# Designing a minibinder for an S4 domain protein

How does a small helical protein grip a surface where greasy side chains are interspersed with hydroxyls, charges and exposed backbone? It must cover the nonpolar parts without stranding polar groups that water would otherwise satisfy. That is the problem posed by this site on an RNA-binding S4 domain-containing protein from a Rhodobiaceae bacterium.

Target: MLTTTDALAETISAQRVDLWLWHARFAPTRTRASAFVREGRVRINKVKAKRASALVRIGDVITFASPRDVRVIRVEAISDRRLGAPAAAELYTEVGESIPQHN

Starting binder, 91 residues: SLRSALSKLYKKIDLKQVIIAIVKAAAGGSKEMKKKVERDIRKMSESEFINLVIKNAKKIYAPAKIFVKTGSLKAYREDLILLTKAIKAGQ

A model of the two together, with the target as the first chain:
């Protein structure tokens, strides 16, 4: 049984990683976000996310591998909806440099 | 201090209702969990409630700031601004 403190924290500080990626504009759709997780492109705190429903929390570090680069970001906030680009950028900070892909 | 700032704010606005609104707007948690949190908050003394907010200040600050920026919970906009200022000033 969760205390009220734990229940509050769980409610406001956790979100499915596929939703978070979509809300923060790392994927163009929820379906693509889920696919990125299933394809092994997403790590949470260095551990590959096994399900699209895996939870991220404020303070977690996500590694996201795209065809263009690998991004390492810290979750700063969780949104109740998909945000526009300026607001979406406030959901995270870059932990390290993106590694650009050169052809 | 954060406690002093929150005690003053508690007397100025309906801070319990603001926290409940944040909980209801949150993307996480089940419907049942949100109802439990609301019931528990409404039963708390002022002291118990302020302790709850202090323990969760960082986790409350982030969504509150986003809600102000995005216009979510528009009816609570001024109260959310006051809450974020109180938390930031107390850190």
């Amino acid at each position: 049984m969760l205390t009220t403190t734990d229940a509050l924290a769980e409610t406001i500080s956790a979100q499915r990683v596929d939703l978070w990626l979509w809300h923060a504009r790392f994927a163009p759709t929820r379906t693509r976000a889920s696919a990125f997780v299933r394809e092994g492109r997403v790590r949470i705190n260095k551990v590959k996310a096994k399900r699209a429903s895996a939870l991220v929390r404020i303070g977690d570090v996500i590694t996201f591998a795209s065809p263009r680069d690998v991004r390492v970001i810290r979750v700063e906030a969780i949104s109740d909806r998909r945000l526009g680009a300026p607001a979406a950028a406030e959901l995270y900070t870059e932990v390290g440099e993106s590694i650009p892909q050169h052809n | 201090s954060l406690r002093s700032a929150l005690s003053k704010l508690y007397k100025k606005i309906d801070l319990k209702q603001v926290i409940i609104a944040i909980v209801k707007a949150a993307a996480g948690g089940s419907k049942e969990m949100k109802k439990k949190v609301e019931r528990d908050i409404r039963k708390m003394s002022e002291s118990e409630f302020i302790n709850l907010v202090i323990k969760n200040a960082k986790k409350i600050y982030a969504p509150a700031k986003i809600f102000v920026k995005t216009g979510s919970l528009k009816a609570y906009r001024e109260d959310l601004i006051l809450l974020t200022k109180a938390i930031k000033a107390g850190q």

Every structure here, and the effect of every mutation, is a computed prediction rather than a measurement. Each variant is built on the best design so far, the incumbent, and compared with it. Mutations are always in the binder.

## K59V

The starting binder has no reliable pose, so Lys59, in helix 4, has no known partners. What does a valine do here?

Result: The mutation is predicted to be neutral. The pose stays unresolved, and the incumbent stands.

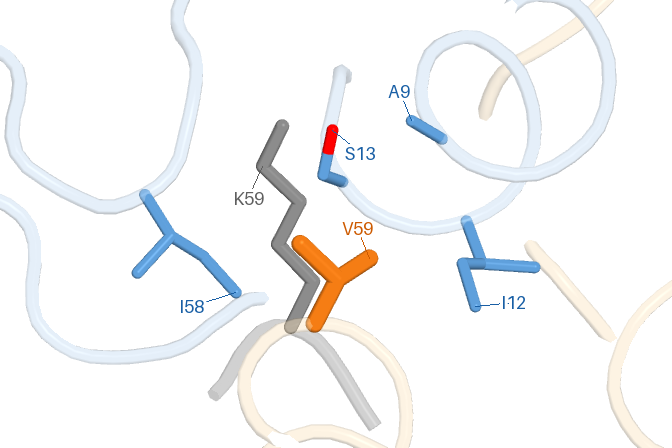
K59V near target Ala9, Ile12, Ser13 and Ile58, with the old side chain gray, the new one orange and target residues blue. Dashes in these pictures mark polar contacts in a single prediction; a bond that most other predictions lack is treated as absent in the text.

## I19N

Ile19, in helix 2, likewise has no assignable contacts. What follows from making it polar?

Result: I19N is predicted to be deleterious and is dropped. No dependable pose explains why, though asparagine generally suits helices poorly.

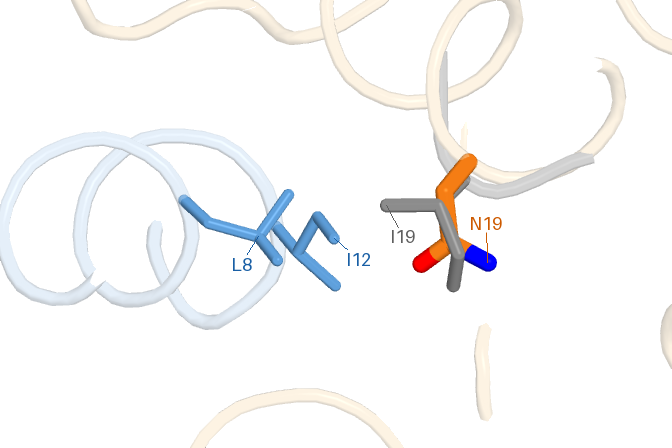
I19N near target Leu8 and Ile12, with the old binder laid onto the new pose.

## A27G

Ala27 lies in the loop after helix 2, its partners also unknown. Does its methyl group matter?

Result: Removing it is predicted to be beneficial, and this variant becomes the incumbent. A credible pose appears, with Gly27 grazing target Thr11, Ala14 and Gln15. Glycine may let the loop turn more easily and lie closer to the target.

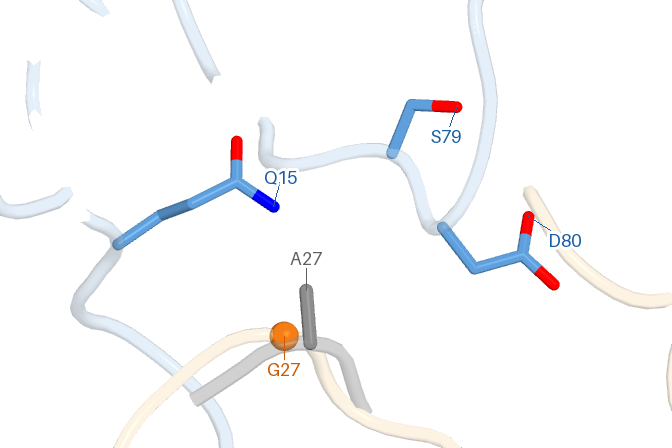
A27G near target Gln15, Ser79 and Asp80.

## I19R/L52P/I66L

Binder Ile19 brushes target Leu8. In helix 4, Leu52 rests on target Thr4, Thr5 and Leu8, and Ile66 on Ala77. What if all three change?

Result: The combination is predicted to be strongly deleterious and is rejected. The pose dissolves. Proline could disrupt the helix, and arginine brings charge near a leucine, but neither is tested alone.

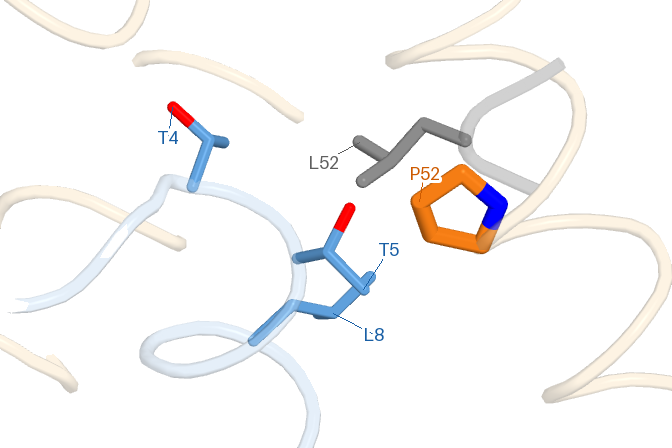
L52P near target Thr4, Thr5 and Leu8, with the variant laid onto the earlier design's pose.

## K36H

Lys36, in helix 3, just reaches target Leu2 and Thr4. How does histidine compare?

Result: The prediction is neutral, so lysine stays. His36 leans on target Met1, apparently trading one peripheral contact for another.

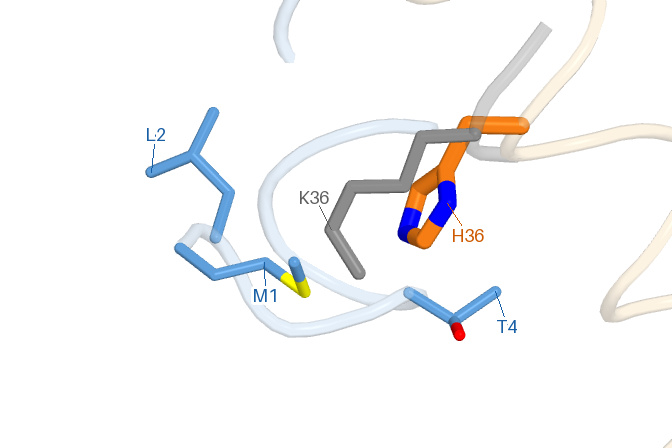
K36H near target Met1, Leu2 and Thr4.

## D40P

Asp40, in helix 3, sits against target Thr4 and hydrogen-bonds to it. What happens with proline?

Result: A deleterious effect is predicted, and the variant is discarded. Its pose is uncertain. Proline removes the bonding side chain and may also bend the helix.

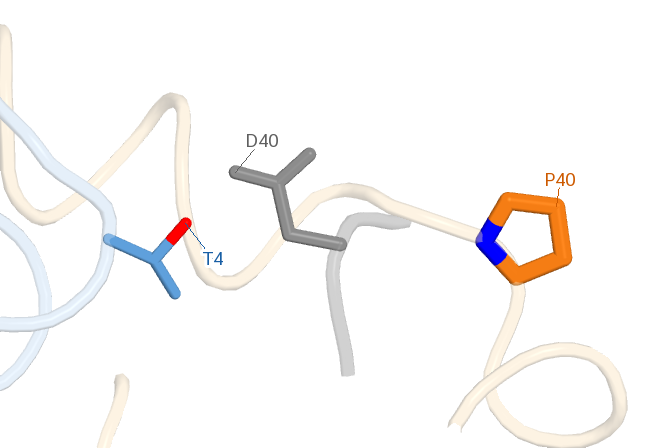
D40P near target Thr4, with the variant laid onto the earlier design's pose.

## G28T/D40L/P63V

Binder Gly28, in the loop, makes backbone-to-backbone hydrogen bonds with target Thr11 and Ala14. Asp40 bonds to target Thr4, and Pro63, in helix 4, skims Ile12. How do branched replacements fare?

Result: Together they are predicted to be deleterious and are not kept. No firm pose remains. Threonine may distort the loop, and leucine cannot reproduce aspartate's hydrogen bond.

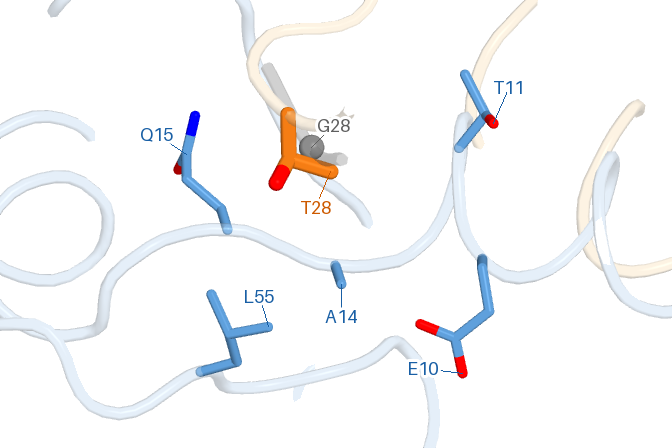
G28T near target Glu10, Thr11, Ala14, Gln15 and Leu55.

## G28W/K36L/P63I

Gly28 bonds to the target's backbone, while Lys36 lightly meets target Leu2 and Thr4, and Pro63 grazes Ile12. What does making all three more hydrophobic do?

Result: This variant is predicted to be deleterious, loses the pose and is set aside. It shares the loss of Gly28 with the previous one, suggesting a need for glycine, though both also alter Pro63.

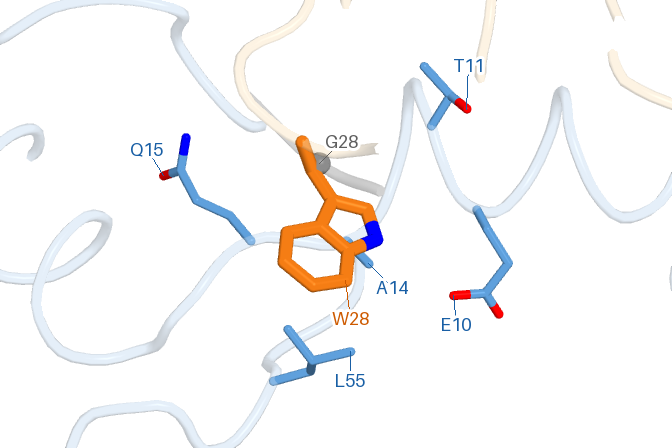
G28W near target Glu10, Thr11, Ala14, Gln15 and Leu55.

## I19L/I22L/I60V

In helix 2, Ile19 and Ile22 brush target Leu8 and Ile12, respectively. Ile60, in helix 4, presses on Ile12. Do their exact shapes matter?

Result: The set is predicted to be neutral, and the incumbent stays. Leu19 sits more snugly on target Leu8, while Leu22 and Val60 only graze Ile12. Small gains and losses may cancel.

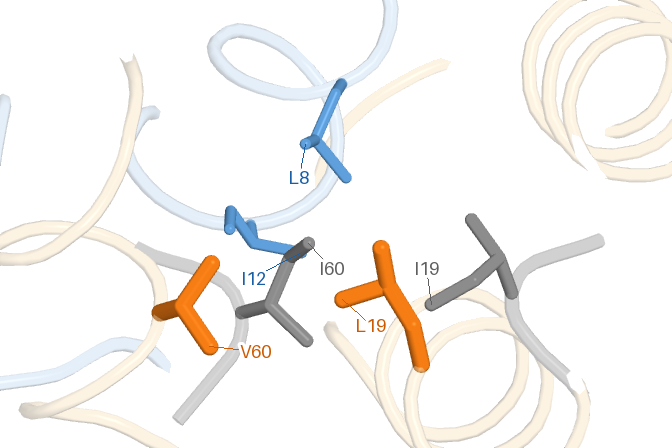
I60V and I19L near target Leu8 and Ile12.

## I60V

What about shortening Ile60 alone, where it meets target Ile12?

Result: Again the predicted effect is neutral, and isoleucine is retained. Val60 still contacts target Ile12, and binder Ile22 settles against it too, perhaps compensating.

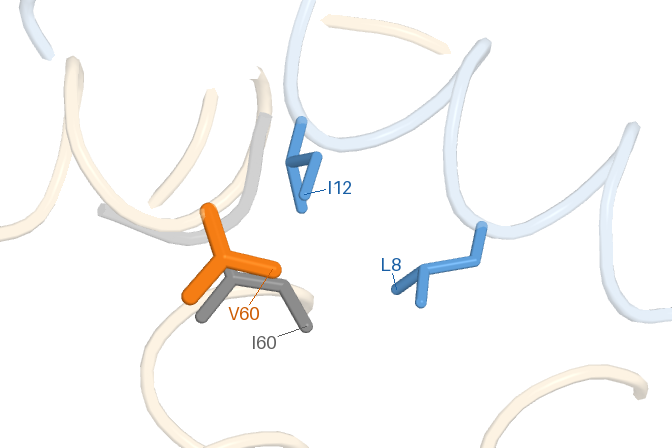
I60V near target Leu8 and Ile12.

## M33V

Met33, in helix 3, stretches across target Leu2, Ala7, Glu10 and Thr11. What does a shorter residue do?

Result: Valine is predicted to be neutral and is not adopted. It merely skims target Ala7 and Thr11, but binder Ala26 now rests on Thr11, which may offset the loss.

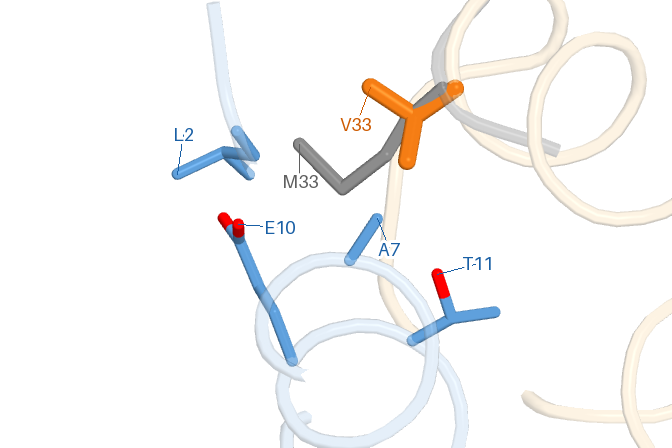
M33V near target Leu2, Ala7, Glu10 and Thr11.

## V37A

Val37, also in helix 3, nestles against target Ala7 and Leu8. How does alanine fare?

Result: The truncation is predicted to be deleterious, so valine stays. The pose becomes unreliable, plausibly because alanine leaves a gap over these nonpolar residues.

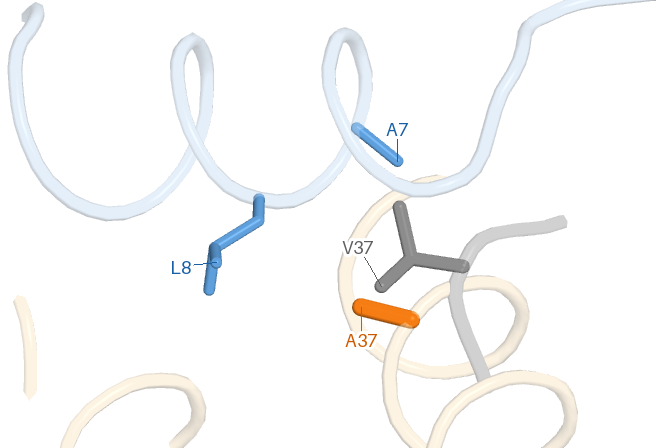
V37A near target Ala7 and Leu8.

## K59S

Lys59 lies along target Ala9, Ile12 and Ser13. Does its length count?

Result: Serine is predicted to be neutral, and the incumbent holds. Ser59 keeps only target Ile12, and binder Met33 leaves Thr11. As with valine earlier, lysine seems dispensable.

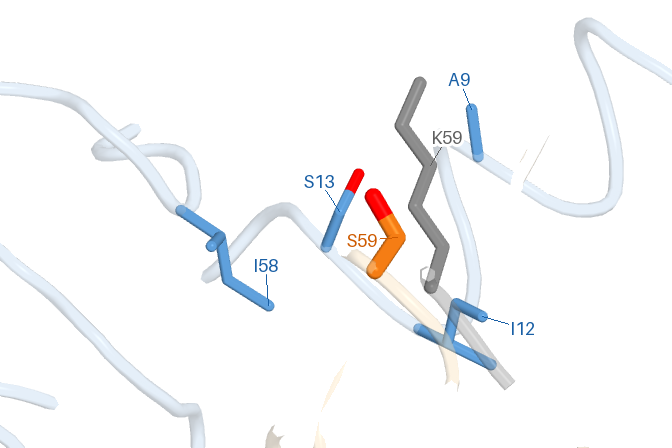
K59S near target Ala9, Ile12, Ser13 and Ile58.

## K55S

Lys55, a turn earlier in helix 4, rests on target Thr5. What does serine do here?

Result: The prediction is again neutral, and nothing carries forward. Ser55 hardly reaches target Thr5, and binder Lys59 leaves Ser13. These contacts probably contribute little.

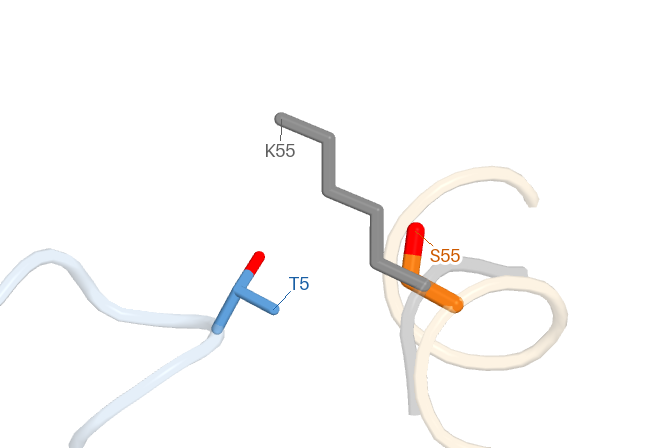
K55S near target Thr5.

## V23L

Val23, in helix 2, lightly touches target Leu8, Thr11 and Ile12. What does a larger side chain bring?

Result: V23L is predicted to be neutral and is left behind. Leu23 fits closely against target Leu8 and Thr11, but binder Met33 loses Glu10 and Thr11. The neighbors may compete for space.

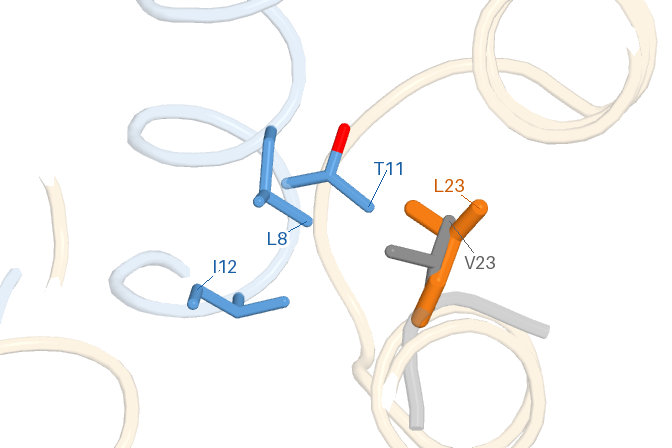
V23L near target Leu8, Thr11 and Ile12.

## I66F

Ile66 contacts only target Ala77. What happens when it becomes aromatic?

Result: The mutation is predicted to be strongly beneficial and gives a new incumbent. Phe66 keeps target Ala77 and adds Leu83, Glu90 and Leu91. Binder Thr70 meets target Glu90, and Ile22 closes on Ile12, while Lys59 leaves it. The broad ring probably covers a largely nonpolar patch that isoleucine cannot span.

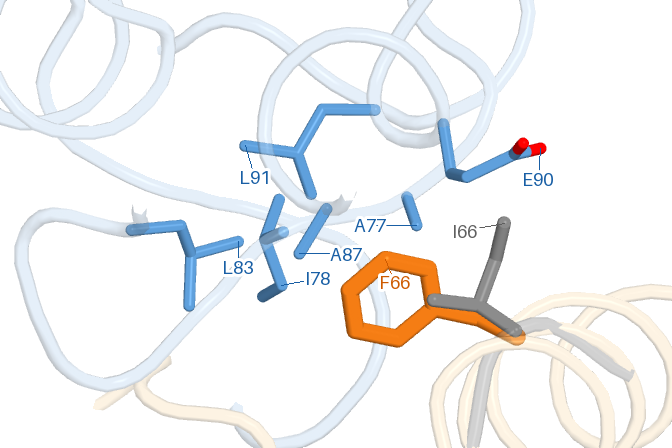
I66F near target Ala77, Ile78, Leu83, Ala87, Glu90 and Leu91, with the old binder laid onto the new pose.

## K36R/N56G/I60E

Lys36 now hydrogen-bonds to the backbone of target Leu2. In helix 4, Asn56 lies on target Leu8, and Ile60 on Ile12. How do these three mutations combine?

Result: They are predicted to be strongly deleterious and are rejected. No trustworthy pose survives. Glutamate may bury a charge against target Ile12, and glycine may loosen the helix, but their effects cannot be separated.

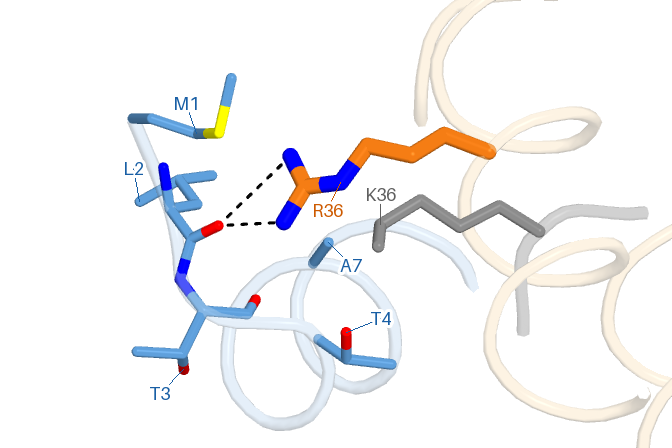
K36R near target Met1, Leu2, Thr3, Thr4 and Ala7.

## A26S

Ala26, in helix 2, sits against target Ile12. What does adding a hydroxyl do?

Result: It is predicted to be neutral, and alanine remains. Ser26 keeps the contact, although binder Val23 loses it. Serine is probably small enough to fit.

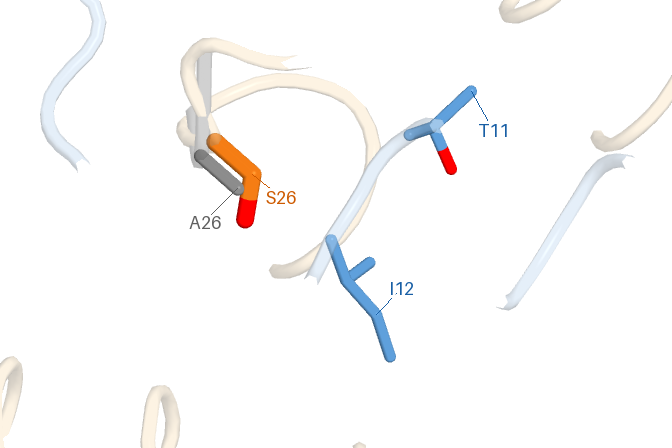
A26S near target Thr11 and Ile12.

## M33L/K36R/P63Q

Met33 covers target Leu2, Ala7, Glu10 and Thr11, Lys36 bonds to the Leu2 backbone, and Pro63 grazes Ile12 and Ile58. What does this trio of mutations do?

Result: The variant is predicted to be strongly beneficial and becomes the incumbent. Leu33 and Arg36 preserve their predecessors' contacts. Gln63 lies against target Ala77 and Ile78 and hydrogen-bonds to the Ile78 backbone. Binder Ile19 tightens on target Leu8, while Asn56 gains Ala9 and a bond to the Thr5 backbone.

Glutamine's new bond is a plausible cause, but no variant isolates it. Arg36 appears in both this variant and a strongly deleterious one, so its own effect is unknown.

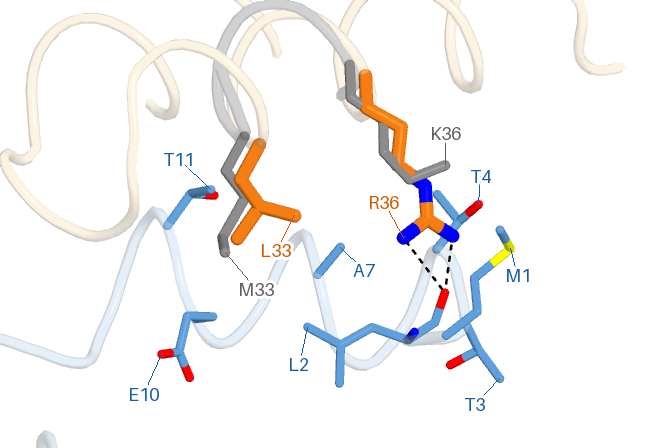
M33L and K36R near target Met1, Leu2, Thr3, Thr4, Ala7, Glu10 and Thr11.

## What this target wants

The best design carries A27G/M33L/K36R/P63Q/I66F. It has a confidently modelled interface and is predicted to be far better than the start.

Final binder: SLRSALSKLYKKIDLKQVIIAIVKAAGGGSKELKKRVERDIRKMSESEFINLVIKNAKKIYAQAKFFVKTGSLKAYREDLILLTKAIKAGQ

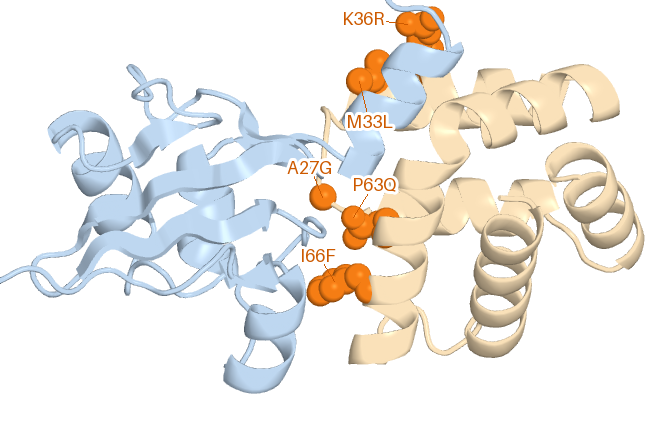
The final complex, with the target pale blue, the binder pale orange and the mutated side chains as orange spheres.

The predictions favor nonpolar cover for the target's first helix, especially Ala7, Leu8 and Ile12, supplied by binder Ile19, Ile22, Val23, Leu33, Val37, Leu52 and Ile60. Several of these tolerate similar side chains, but position 37 appears to need more bulk than alanine. At the second patch, around target Ala77, Leu83 and Leu91, they favor an aromatic ring at binder position 66, the largest gain from a single mutation.

They also favor a glycine loop at binder positions 27 and 28, whose backbone bonds to target Gln15 and Thr11. Polar side chains complete the modelled interface: binder Asp40 bonds to target Thr4, while Arg36, Asn56 and Gln63 bond to the backbones of Leu2, Thr5 and Ile78. Binder Lys69 forms a salt bridge with target Glu90, though its value is untested. Binder positions 55 and 59 appear permissive.

The predictions disfavor proline at binder position 40 and asparagine at 19. On the weaker evidence of combined mutations, they also argue against proline at 52, bulk at 28, glycine at 56, and charges facing target Leu8 or Ile12.